# A nanobody interface with a HIT domain-containing protein

## The target and its site

The target was a HIT domain-containing protein, a member of the histidine triad family of nucleotide-binding proteins.

Target sequence: MKDCVFCKIVTGKIPSYKVYEDNDFMGFLDIAPLNPGNVLLIPKTHYHWVYDAPNMGKYFEVARKIGIAAQKAVGAHSINFLTLGYEVPHAHIRIIPRFDNDGHTDGIRLSAVKKIAPDEMKKIAEHILKNIKSQMSKVKST

The binder was a nanobody (VHH) of 114 residues, with three hypervariable loops, CDR1 to CDR3.

Starting design: QVQLVESGGGLVQVGGSLRLSCVVSGSGVSLIRMGWYRQAPGKRREMVADIILESFKLYAGSVKGRFTISRDNAKKTSYLQMNNVKPEDTGVYYCRLGNDDSYWGQGTQVTVSS

Predicted complex (target, then binder):
């Protein structure tokens, strides 16, 4: 937890475009996004790898909720889930909205970072948050 | 009810320019993603350009550097500026809204002649 950038985001020492938080997980926009609405979903407790985090089922259900919200927020035709961890050793699921001709083709190109103005980042985060709240108010099954 | 009306199509010479417009009327539809597609005779409809939110733009490789998409939110209008047109740009150009249940215009014909 000490010198980890994501741990500092969890504690509020580093600002973020937050879109989700519960007792176990926090979701925020990637500031080096691969497309508009690219979210990072992390456990609030520091685990190195995604597969080290407890309650994997809940982790991916939260990722699904955020992915659907992000897809709607930016008008993407699909979303991708990717988990790597070589640059920041804190578990994170990358939730990546996809568009035709977005530079990723059949695979995610990690170098294809998009420039998105801060005011547009703020609007994206607000739309995702609103869409997540809308999903949660509809509540699960019958 | 939502309607999309394209305009500005017509005959243009190779190397020339043309500007297409798409006006959206009606309410209750998201303008987050506005796009242009085209269909040449005997071919599938293909993406030409998208503008997402205020200024994030994507282009098909075949038009990048020659075409520019833009929008005027006050007029609910998207524009496709077509410069240095080529014979392969000939086709019906459609404007589009949305991602899943997309709204489409009726199309405007662009014909590039030598």
């Amino acid at each position: 937890m000490k010198d980890c950038v994501f741990c500092k985001i969890v504690t509020g020492k580093i600002p973020s475009y937050k879109v989700y938080e519960d007792n176990d997980f926090m979701g925020f926009l990637d500031i080096a996004p691969l497309n508009p609405g690219n979210v990072l979903l992390i456990p609030k407790t520091h685990y190195h790898w995604v597969y080290d985090a407890p309650n994997m089922g809940k982790y991916f259900e939260v990722a699904r909720k955020i992915g659907i919200a992000a897809q709607k927020a930016v008008g993407a035709h699909s979303i991708n889930f990717l988990t790597l961890g070589y640059e920041v050793p804190h578990a994170h699921i990358r939730i990546i909205p996809r568009f035709d001709n977005d530079g990723h083709t059949d695979g995610i190109r990690l170098s294809a970072v998009k420039k998105i103005a801060p005011d547009e980042m703020k609007k994206i985060a607000e739309h995702i948050l609103k869409n997540i709240k809308s999903q949660m108010s509809k509540v699960k099954s019958t | 009810q939502v309607q999309l009306v394209e305009s500005g199509g017509g005959l243009v010479q190779v190397g020339g320019s043309l500007r297409l417009s798409c006006v959206v009327s009606g309410s209750g539809v998201s303008l987050i993603r506005m796009g242009w597609y085209r269909q040449a005779p005997g071919k599938r409809r293909e993406m030409v350009a998208d503008i997402i939110l205020e200024s994030f733009k994507l282009y098909a490789g075949s038009v990048k550097g020659r075409f520019t998409i833009s929008r005027d939110n006050a007029k609910k209008t998207s524009y496709l500026q077509m410069n240095n047109v080529k014979p392969e740009d000939t086709g019906v150009y459609y404007c589009r809204l949305g991602n899943d249940d997309s709204y489409w215009g009726q199309g405007t014909q662009v014909t590039v002649s030598s």

Numbering runs sequentially along each chain and follows no antibody scheme. The site on the target combined helical residues (Lys72 to Val74, Glu120, Lys123, Ile124 and His127) with loop residues (Pro36, Gly75, Phe99 to Asp102 and Lys114 to Ile116).

Each step made one or more substitutions in the current lead, the best design up to that point, and was compared with it. All structures, and every gain or loss described here, were computational estimates rather than measurements.

## CDR1 and CDR2 across the site

Step 1 changed binder Ile32 to Leu and Phe56 to Leu, and the variant scored far below the starting design. Ile32, in CDR1, had rested against target Val74, while Phe56, in CDR2, had lain against target Pro36 and Lys114. The variant could not be docked with confidence. Both substitutions preserved hydrophobicity, so shape may have mattered, although their effects could not be separated.

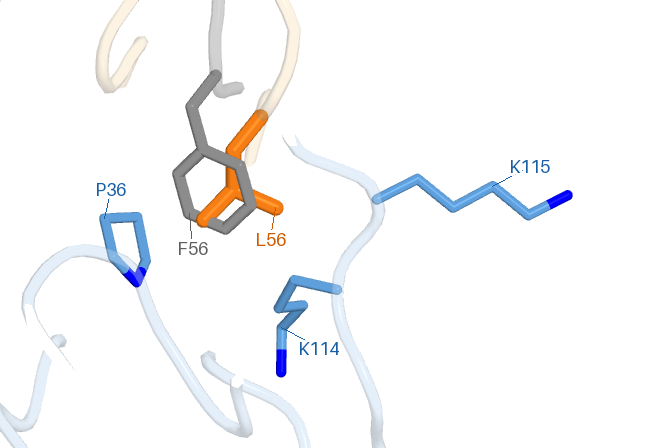
Binder Phe56 to Leu beside target Pro36, Lys114 and Lys115, with the old side chain in gray, the new one in orange and target residues in blue. The close-ups each come from a single predicted structure, whose polar contacts are dashed; the text counts only contacts that most of the models share.

Step 2 changed Leu53 to Ile and Glu54 to Asp in CDR2. This pair scored above the starting design and became the current lead. Leu53 had contacted only target Ile124, whereas Ile53 also reached Glu120 and Lys123. Glu54 had simply lain against target Glu120; Asp54 added a hydrogen bond to it from its own backbone and a salt bridge with Lys123. Binder Ile52 also gained contact with target Val74. These additions plausibly outweighed the repulsion between Asp54 and the nearby Glu120, though neither substitution was tested alone.

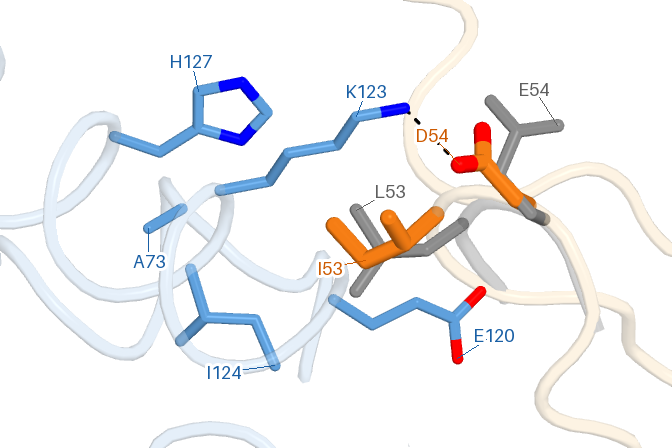
Binder Leu53 to Ile and Glu54 to Asp, with target Glu120, Lys123, Ile124 and His127.

In step 3, Arg33 to Ala in CDR1 scored below the current lead. The arginine had hydrogen-bonded to the backbone of target Gly75 and lain against Gly75 and Phe99. Alanine, short and without a side-chain donor, only grazed Val74 and Gly75. Binder Ile52 picked up target Pro36, but this apparently did not make up for the loss.

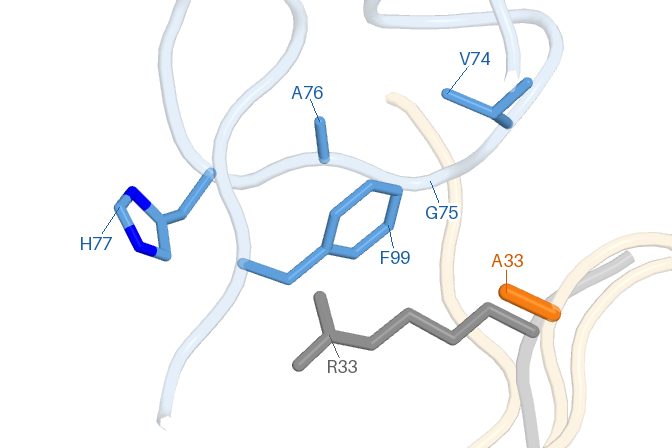
Binder Arg33 to Ala, with target Val74, Gly75, Ala76 and Phe99.

Step 4 paired Ile32 to Phe with Phe56 to Glu, giving a design that scored far below the current lead. In the lead, Ile32 contacted target Val74 and His127, and Phe56 contacted Pro36, Lys114 and Ile116. No reliable binding arrangement emerged for the variant. A ring at position 32 may have been too bulky, or a carboxylate at 56 ill suited to largely nonpolar surroundings, even with a lysine nearby.

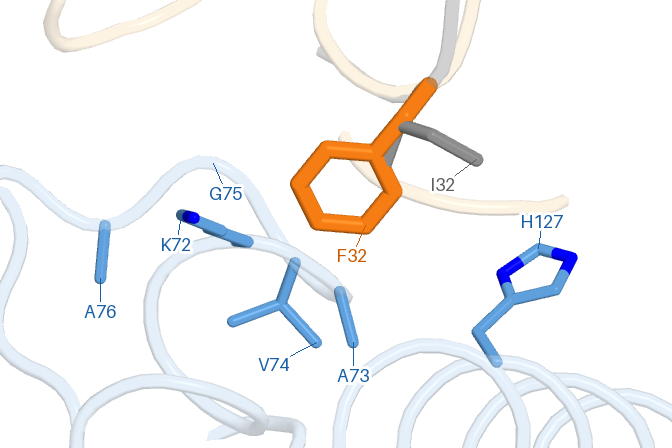
Binder Ile32 to Phe, with the variant laid onto the earlier design's pose near target Ala73, Val74, Gly75 and His127.

## The Gly75 loop and the Pro36 surface

Step 5 introduced Gly98 to Arg in CDR3, which scored far below the current lead. The glycine had made no consistent contact, and the arginine merely brushed target Gly75, Ala76 and His77. Binder Arg33 already occupied the Gly75 backbone, so a second long, positive side chain may have been crowded or repelled there.

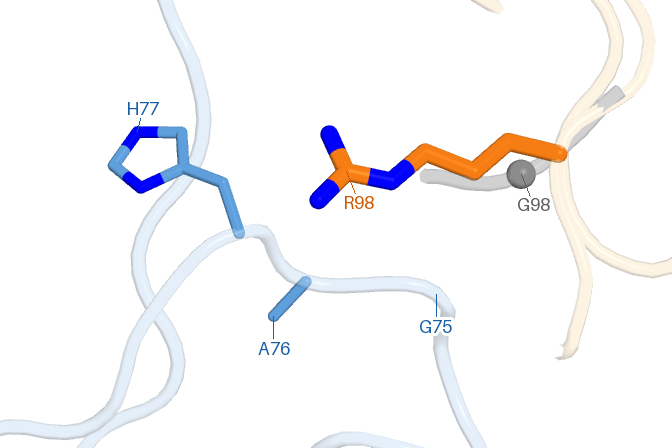
Binder Gly98 to Arg beside target Gly75, Ala76 and His77.

Step 6 combined Phe56 to Tyr with Tyr59 to Val, both in CDR2. The result scored far below the current lead. Tyr56 met the same target residues as the phenylalanine (Pro36, Lys114 and Ile116), and position 59 only skimmed target Asn101 before and after. The contacts did not explain the drop.

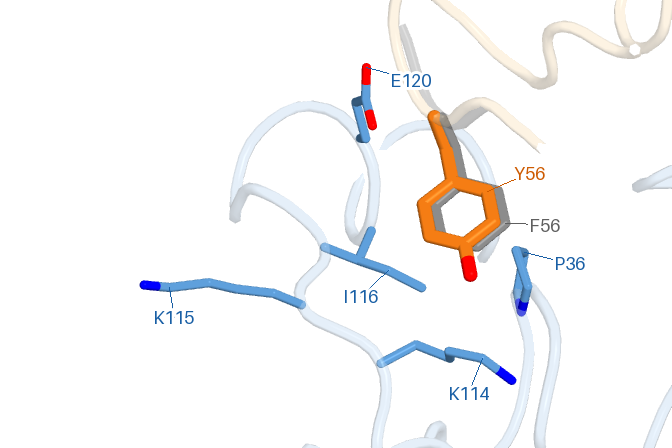
Binder Phe56 to Tyr, with target Pro36, Lys114 and Ile116.

With Arg33 to Lys and Phe56 to Leu, step 7 scored far below the current lead. Lys33 reproduced the arginine's hydrogen bond to target Gly75 and its contacts with Gly75 and Phe99. Leu56 kept Pro36 and Lys114 but no longer reached Ile116. Elsewhere, binder Ile52 exchanged target Val74 for Pro36, and the backbone of binder Tyr59 gained a hydrogen bond to target Asn101. Loss of the aromatic ring was a plausible cause, since Leu56 had also featured in step 1, but the lysine could not be ruled out.

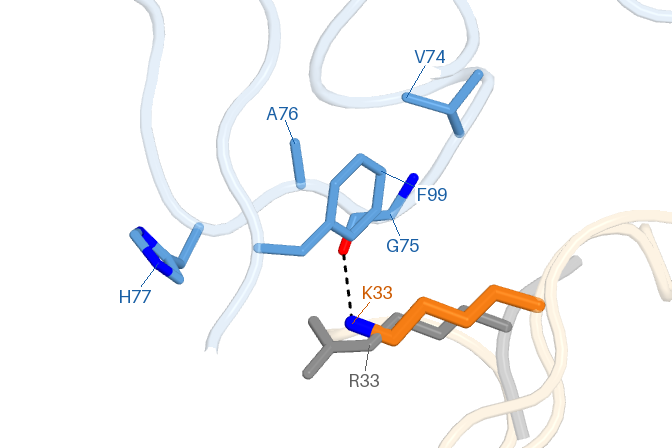
Binder Arg33 to Lys, with target Val74, Gly75, Ala76 and Phe99.

## CDR2 at target Glu120

Step 8 changed Ser55 to Pro, and the design scored far below the current lead. The serine had hydrogen-bonded to target Glu120 through both its backbone and its hydroxyl. Proline has neither a backbone NH nor a hydroxyl to offer a carboxylate, which probably explains why the variant had no dependable placement on the target.

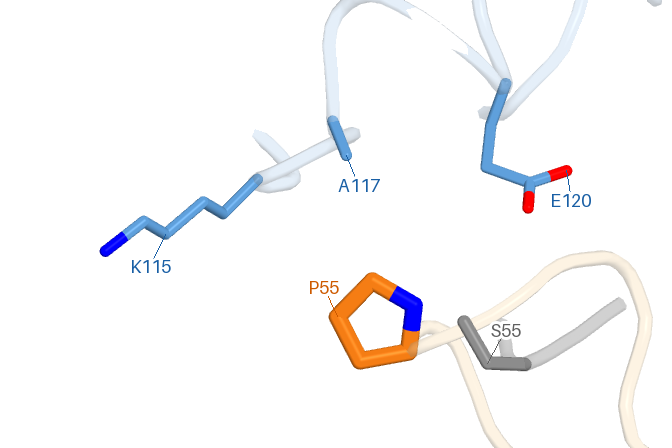
Binder Ser55 to Pro near target Lys115, Ala117 and Glu120.

In step 9, Ser55 to Tyr scored far below the current lead, again with no well-defined complex. Tyrosine retains the backbone NH and carries a hydroxyl, but at the far end of a large ring. The result suggested that target Glu120 was best served by a small donor held close to the binder's main chain.

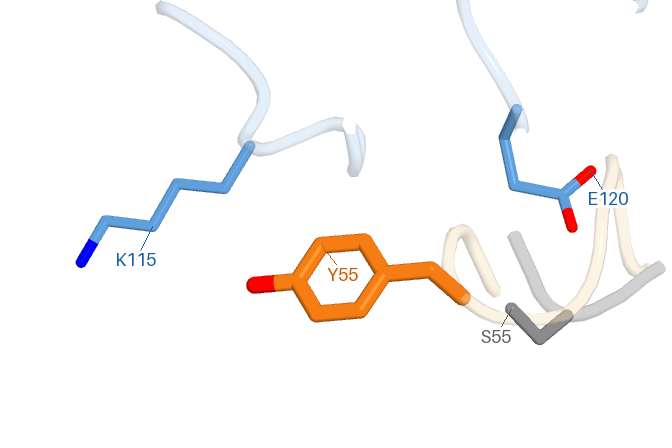
Binder Ser55 to Tyr near target Lys115 and Glu120.

## Residues around target Gly75 and Phe99

Step 10 made three substitutions: Ile32 to His, Arg33 to Glu and Tyr59 to Met. Together they scored far below the current lead, and the binder's position became uncertain. Histidine put a polar ring where isoleucine had met target Val74 and His127. Glutamate reversed the charge at position 33 and could not act as a donor to the Gly75 backbone. Either seemed a likelier cause than the change to Tyr59, which had scarcely reached target Asn101, but none was isolated.

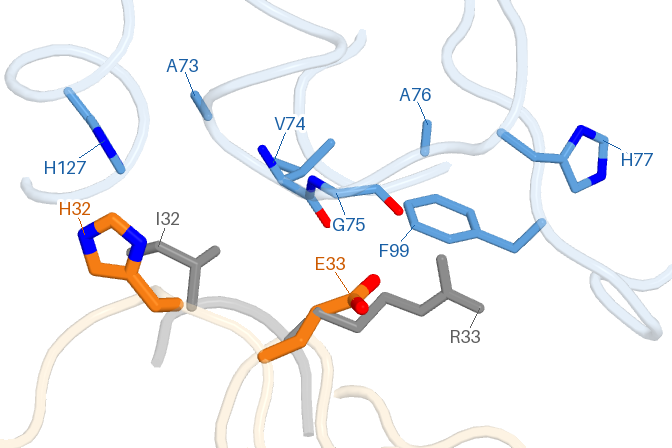
Binder Arg33 to Glu and Ile32 to His, with target Val74, Gly75, Phe99 and His127.

Step 11 changed Asp54 to Glu, Leu58 to Tyr and Asn99 to Gln, and the variant scored far below the current lead. It yielded no trustworthy model of the complex. In the lead, Asp54 paired with target Lys123, Leu58 of CDR2 lay against target Phe99, and Asn99 of CDR3 hydrogen-bonded to the backbone of target Gly75 and Ala76 while touching His77. All three replacements were larger and may have disturbed these fits. Glu54 alone seemed an unlikely explanation, as the starting design had accommodated it.

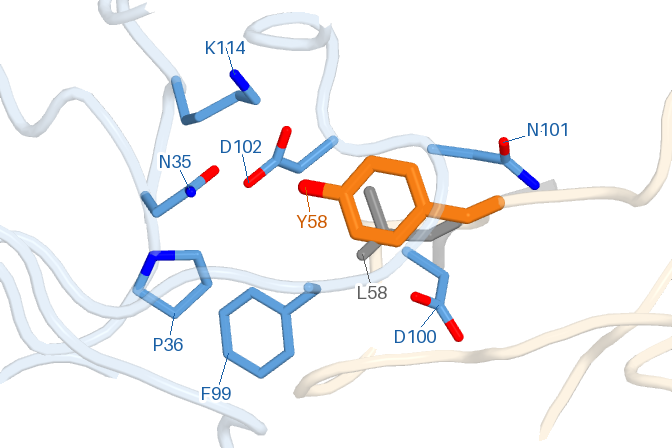
Binder Leu58 to Tyr, with target Pro36, Phe99, Asn101 and Asp102.

Step 12, Leu58 to Ala alone, scored far below the current lead. The leucine had supplied a hydrophobic partner for the ring of target Phe99, and with alanine the nanobody could no longer be placed reliably. A methyl group was presumably too small to cover that surface.

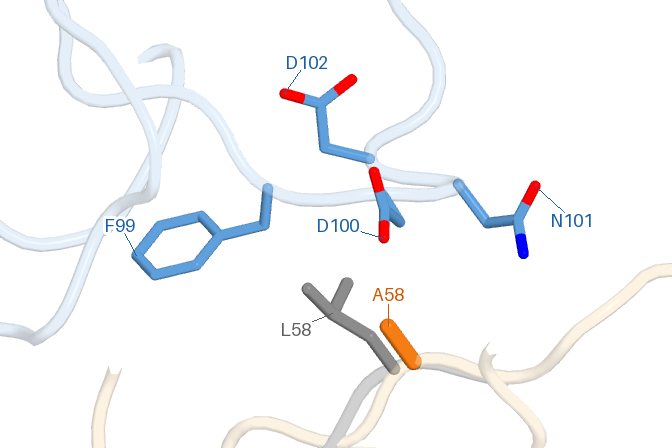
Binder Leu58 to Ala beside target Phe99, Asp100, Asn101 and Asp102.

## The CDR1 edge and the Glu120 helix

Step 13 changed Ser30 to Asp in CDR1. The variant scored above the current lead and replaced it. Neither side chain made lasting contact with the target. In CDR2, Asp54 came to lie against target Lys123, while Ile53 lost contact with Glu120 and Ile124. These shifts did not clearly account for the gain, which may have arisen indirectly through loop conformation or overall charge.

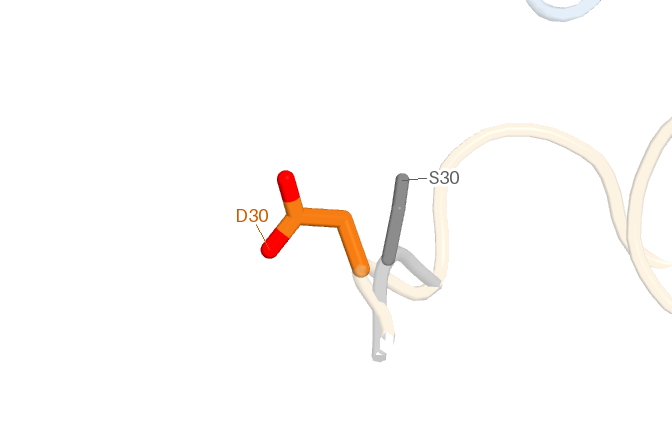
Binder Ser30 to Asp, with no target residue close enough to be drawn.

In step 14, Ser55 to Leu scored far below the current lead, and no convincing docked structure was obtained. Leucine removed the hydroxyl that had bonded to target Glu120 and added nonpolar bulk. As with proline and tyrosine, the absence of a compact donor was the likely problem.

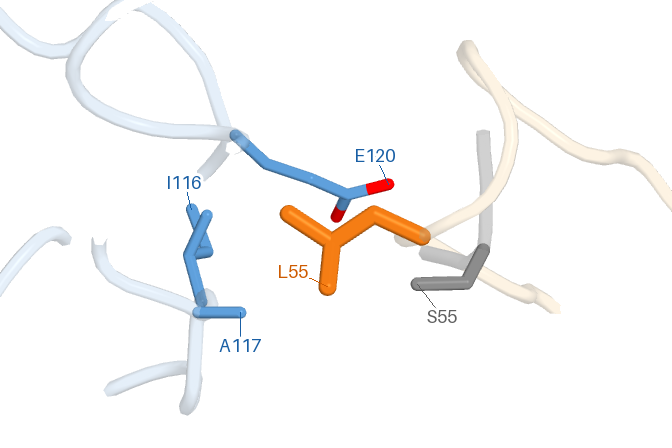
Binder Ser55 to Leu, with the variant laid onto the earlier design's pose near target Ile116, Ala117 and Glu120.

Step 15 paired Ile53 to Val with Asp54 to Ser and scored far below the current lead. Val53 contacted target Glu120 and Ile124 instead of Lys123. Ser54 kept the backbone hydrogen bond to Glu120 and added one from its side chain, but gave up the salt bridge. Binder Ile32, Ile52 and Phe56 gained contacts, while Arg33 lost target Phe99 and framework Met47 lost target Asp100 and Asn101. Engaging Lys123 may therefore have mattered more than relieving the repulsion at Glu120, although the wider rearrangement left this uncertain.

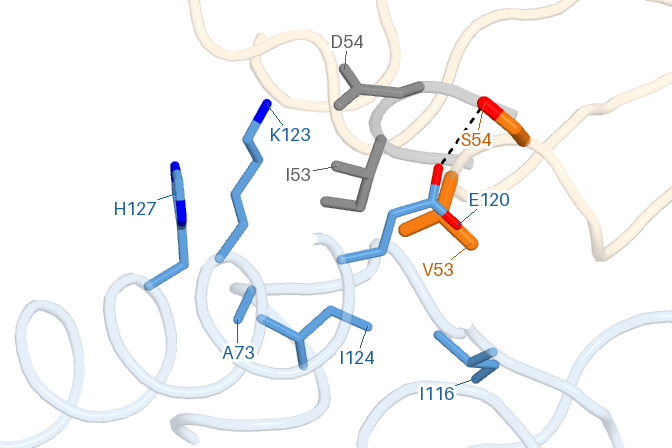
Binder Ile53 to Val and Asp54 to Ser, with target Glu120, Lys123 and Ile124.

## CDR1 and CDR3 near target Gly75 and Lys72

Step 16 combined Arg33 to Ala, Gly98 to Arg and binder Asp100 to Gly. This design scored above the current lead and took its place. Ala33 again only grazed target Val74 and Gly75, but Arg98 now lay against Gly75 and hydrogen-bonded to its backbone, as Arg33 had done. Gly100 lightly touched target Lys72, where the aspartate had made no regular contact. Binder Ile53 regained target Ile124, and binder Asn99 lost His77.

Ala33 and Arg98 had each scored below the lead when introduced alone. Removing one arginine probably made room for the other to reach Gly75 from CDR3. However, Gly100, or the Asp30 acquired since those steps, may also have contributed.

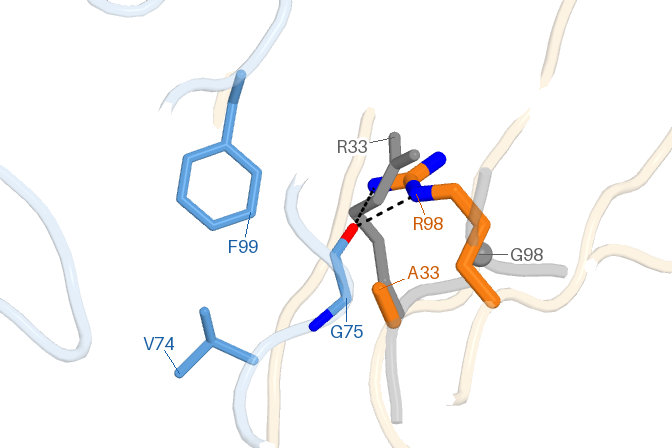
Binder Arg33 to Ala and Gly98 to Arg, with target Val74, Gly75 and Phe99.

Step 17 changed binder Asn99 to Trp, which scored below the current lead. The asparagine by then only brushed target Lys72, and the tryptophan found no stable contact. So small a change in contacts explained little, though leaving a large hydrophobic ring without a partner may have carried a cost.

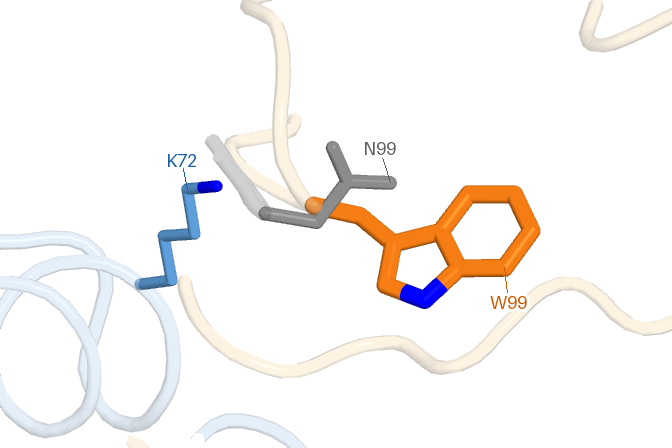
Binder Asn99 to Trp near target Lys72.

## The resulting design

The design from step 16 was the best overall. It scored far above the starting design, and its interface was predicted with confidence. It carried six substitutions: Ser30 to Asp, Arg33 to Ala, Leu53 to Ile, Glu54 to Asp, Gly98 to Arg and Asp100 to Gly.

Final design: QVQLVESGGGLVQVGGSLRLSCVVSGSGVDLIAMGWYRQAPGKRREMVADIIIDSFKLYAGSVKGRFTISRDNAKKTSYLQMNNVKPEDTGVYYCRLRNGDSYWGQGTQVTVSS

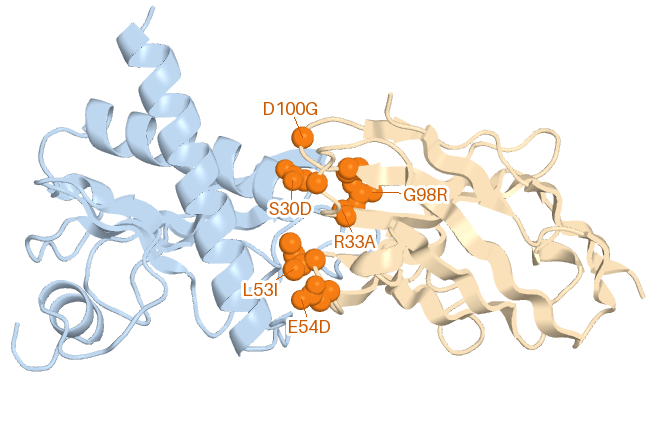
The whole final complex, with the target in pale blue, the binder in pale orange and the side chains that differ from the start as orange spheres.

## What the target wants from a binder

The predictions favored an interface carried mainly by CDR2. At the Glu120 helix, they favored hydrophobic Ile53 against target Lys123 and Ile124, a short acid at 54 to pair with Lys123, and serine at 55 to hydrogen-bond to Glu120. The clearest single-position evidence concerned Ser55, where proline and bulky residues were strongly disfavored, and Leu58, where alanine appeared too small for target Phe99.

Elsewhere, the preferred design set Phe56 against target Pro36 and Lys114, Ile32 against Val74, Ile52 against Val74 and Phe99, and Met47 against Asp100 and Asn101. Every variant altering position 32 or 56 scored far below its lead, even with conservative replacements, though each also carried another substitution.

At the backbone of target Gly75, the predictions favored a single long hydrogen-bond donor, in the best design Arg98 accompanied by Ala33 and Gly100. They also favored Asp30, outside the contact surface, for reasons that remained unclear. They argued against having arginines at both 33 and 98, removing Arg33 without a replacement donor, or placing tryptophan at binder position 99.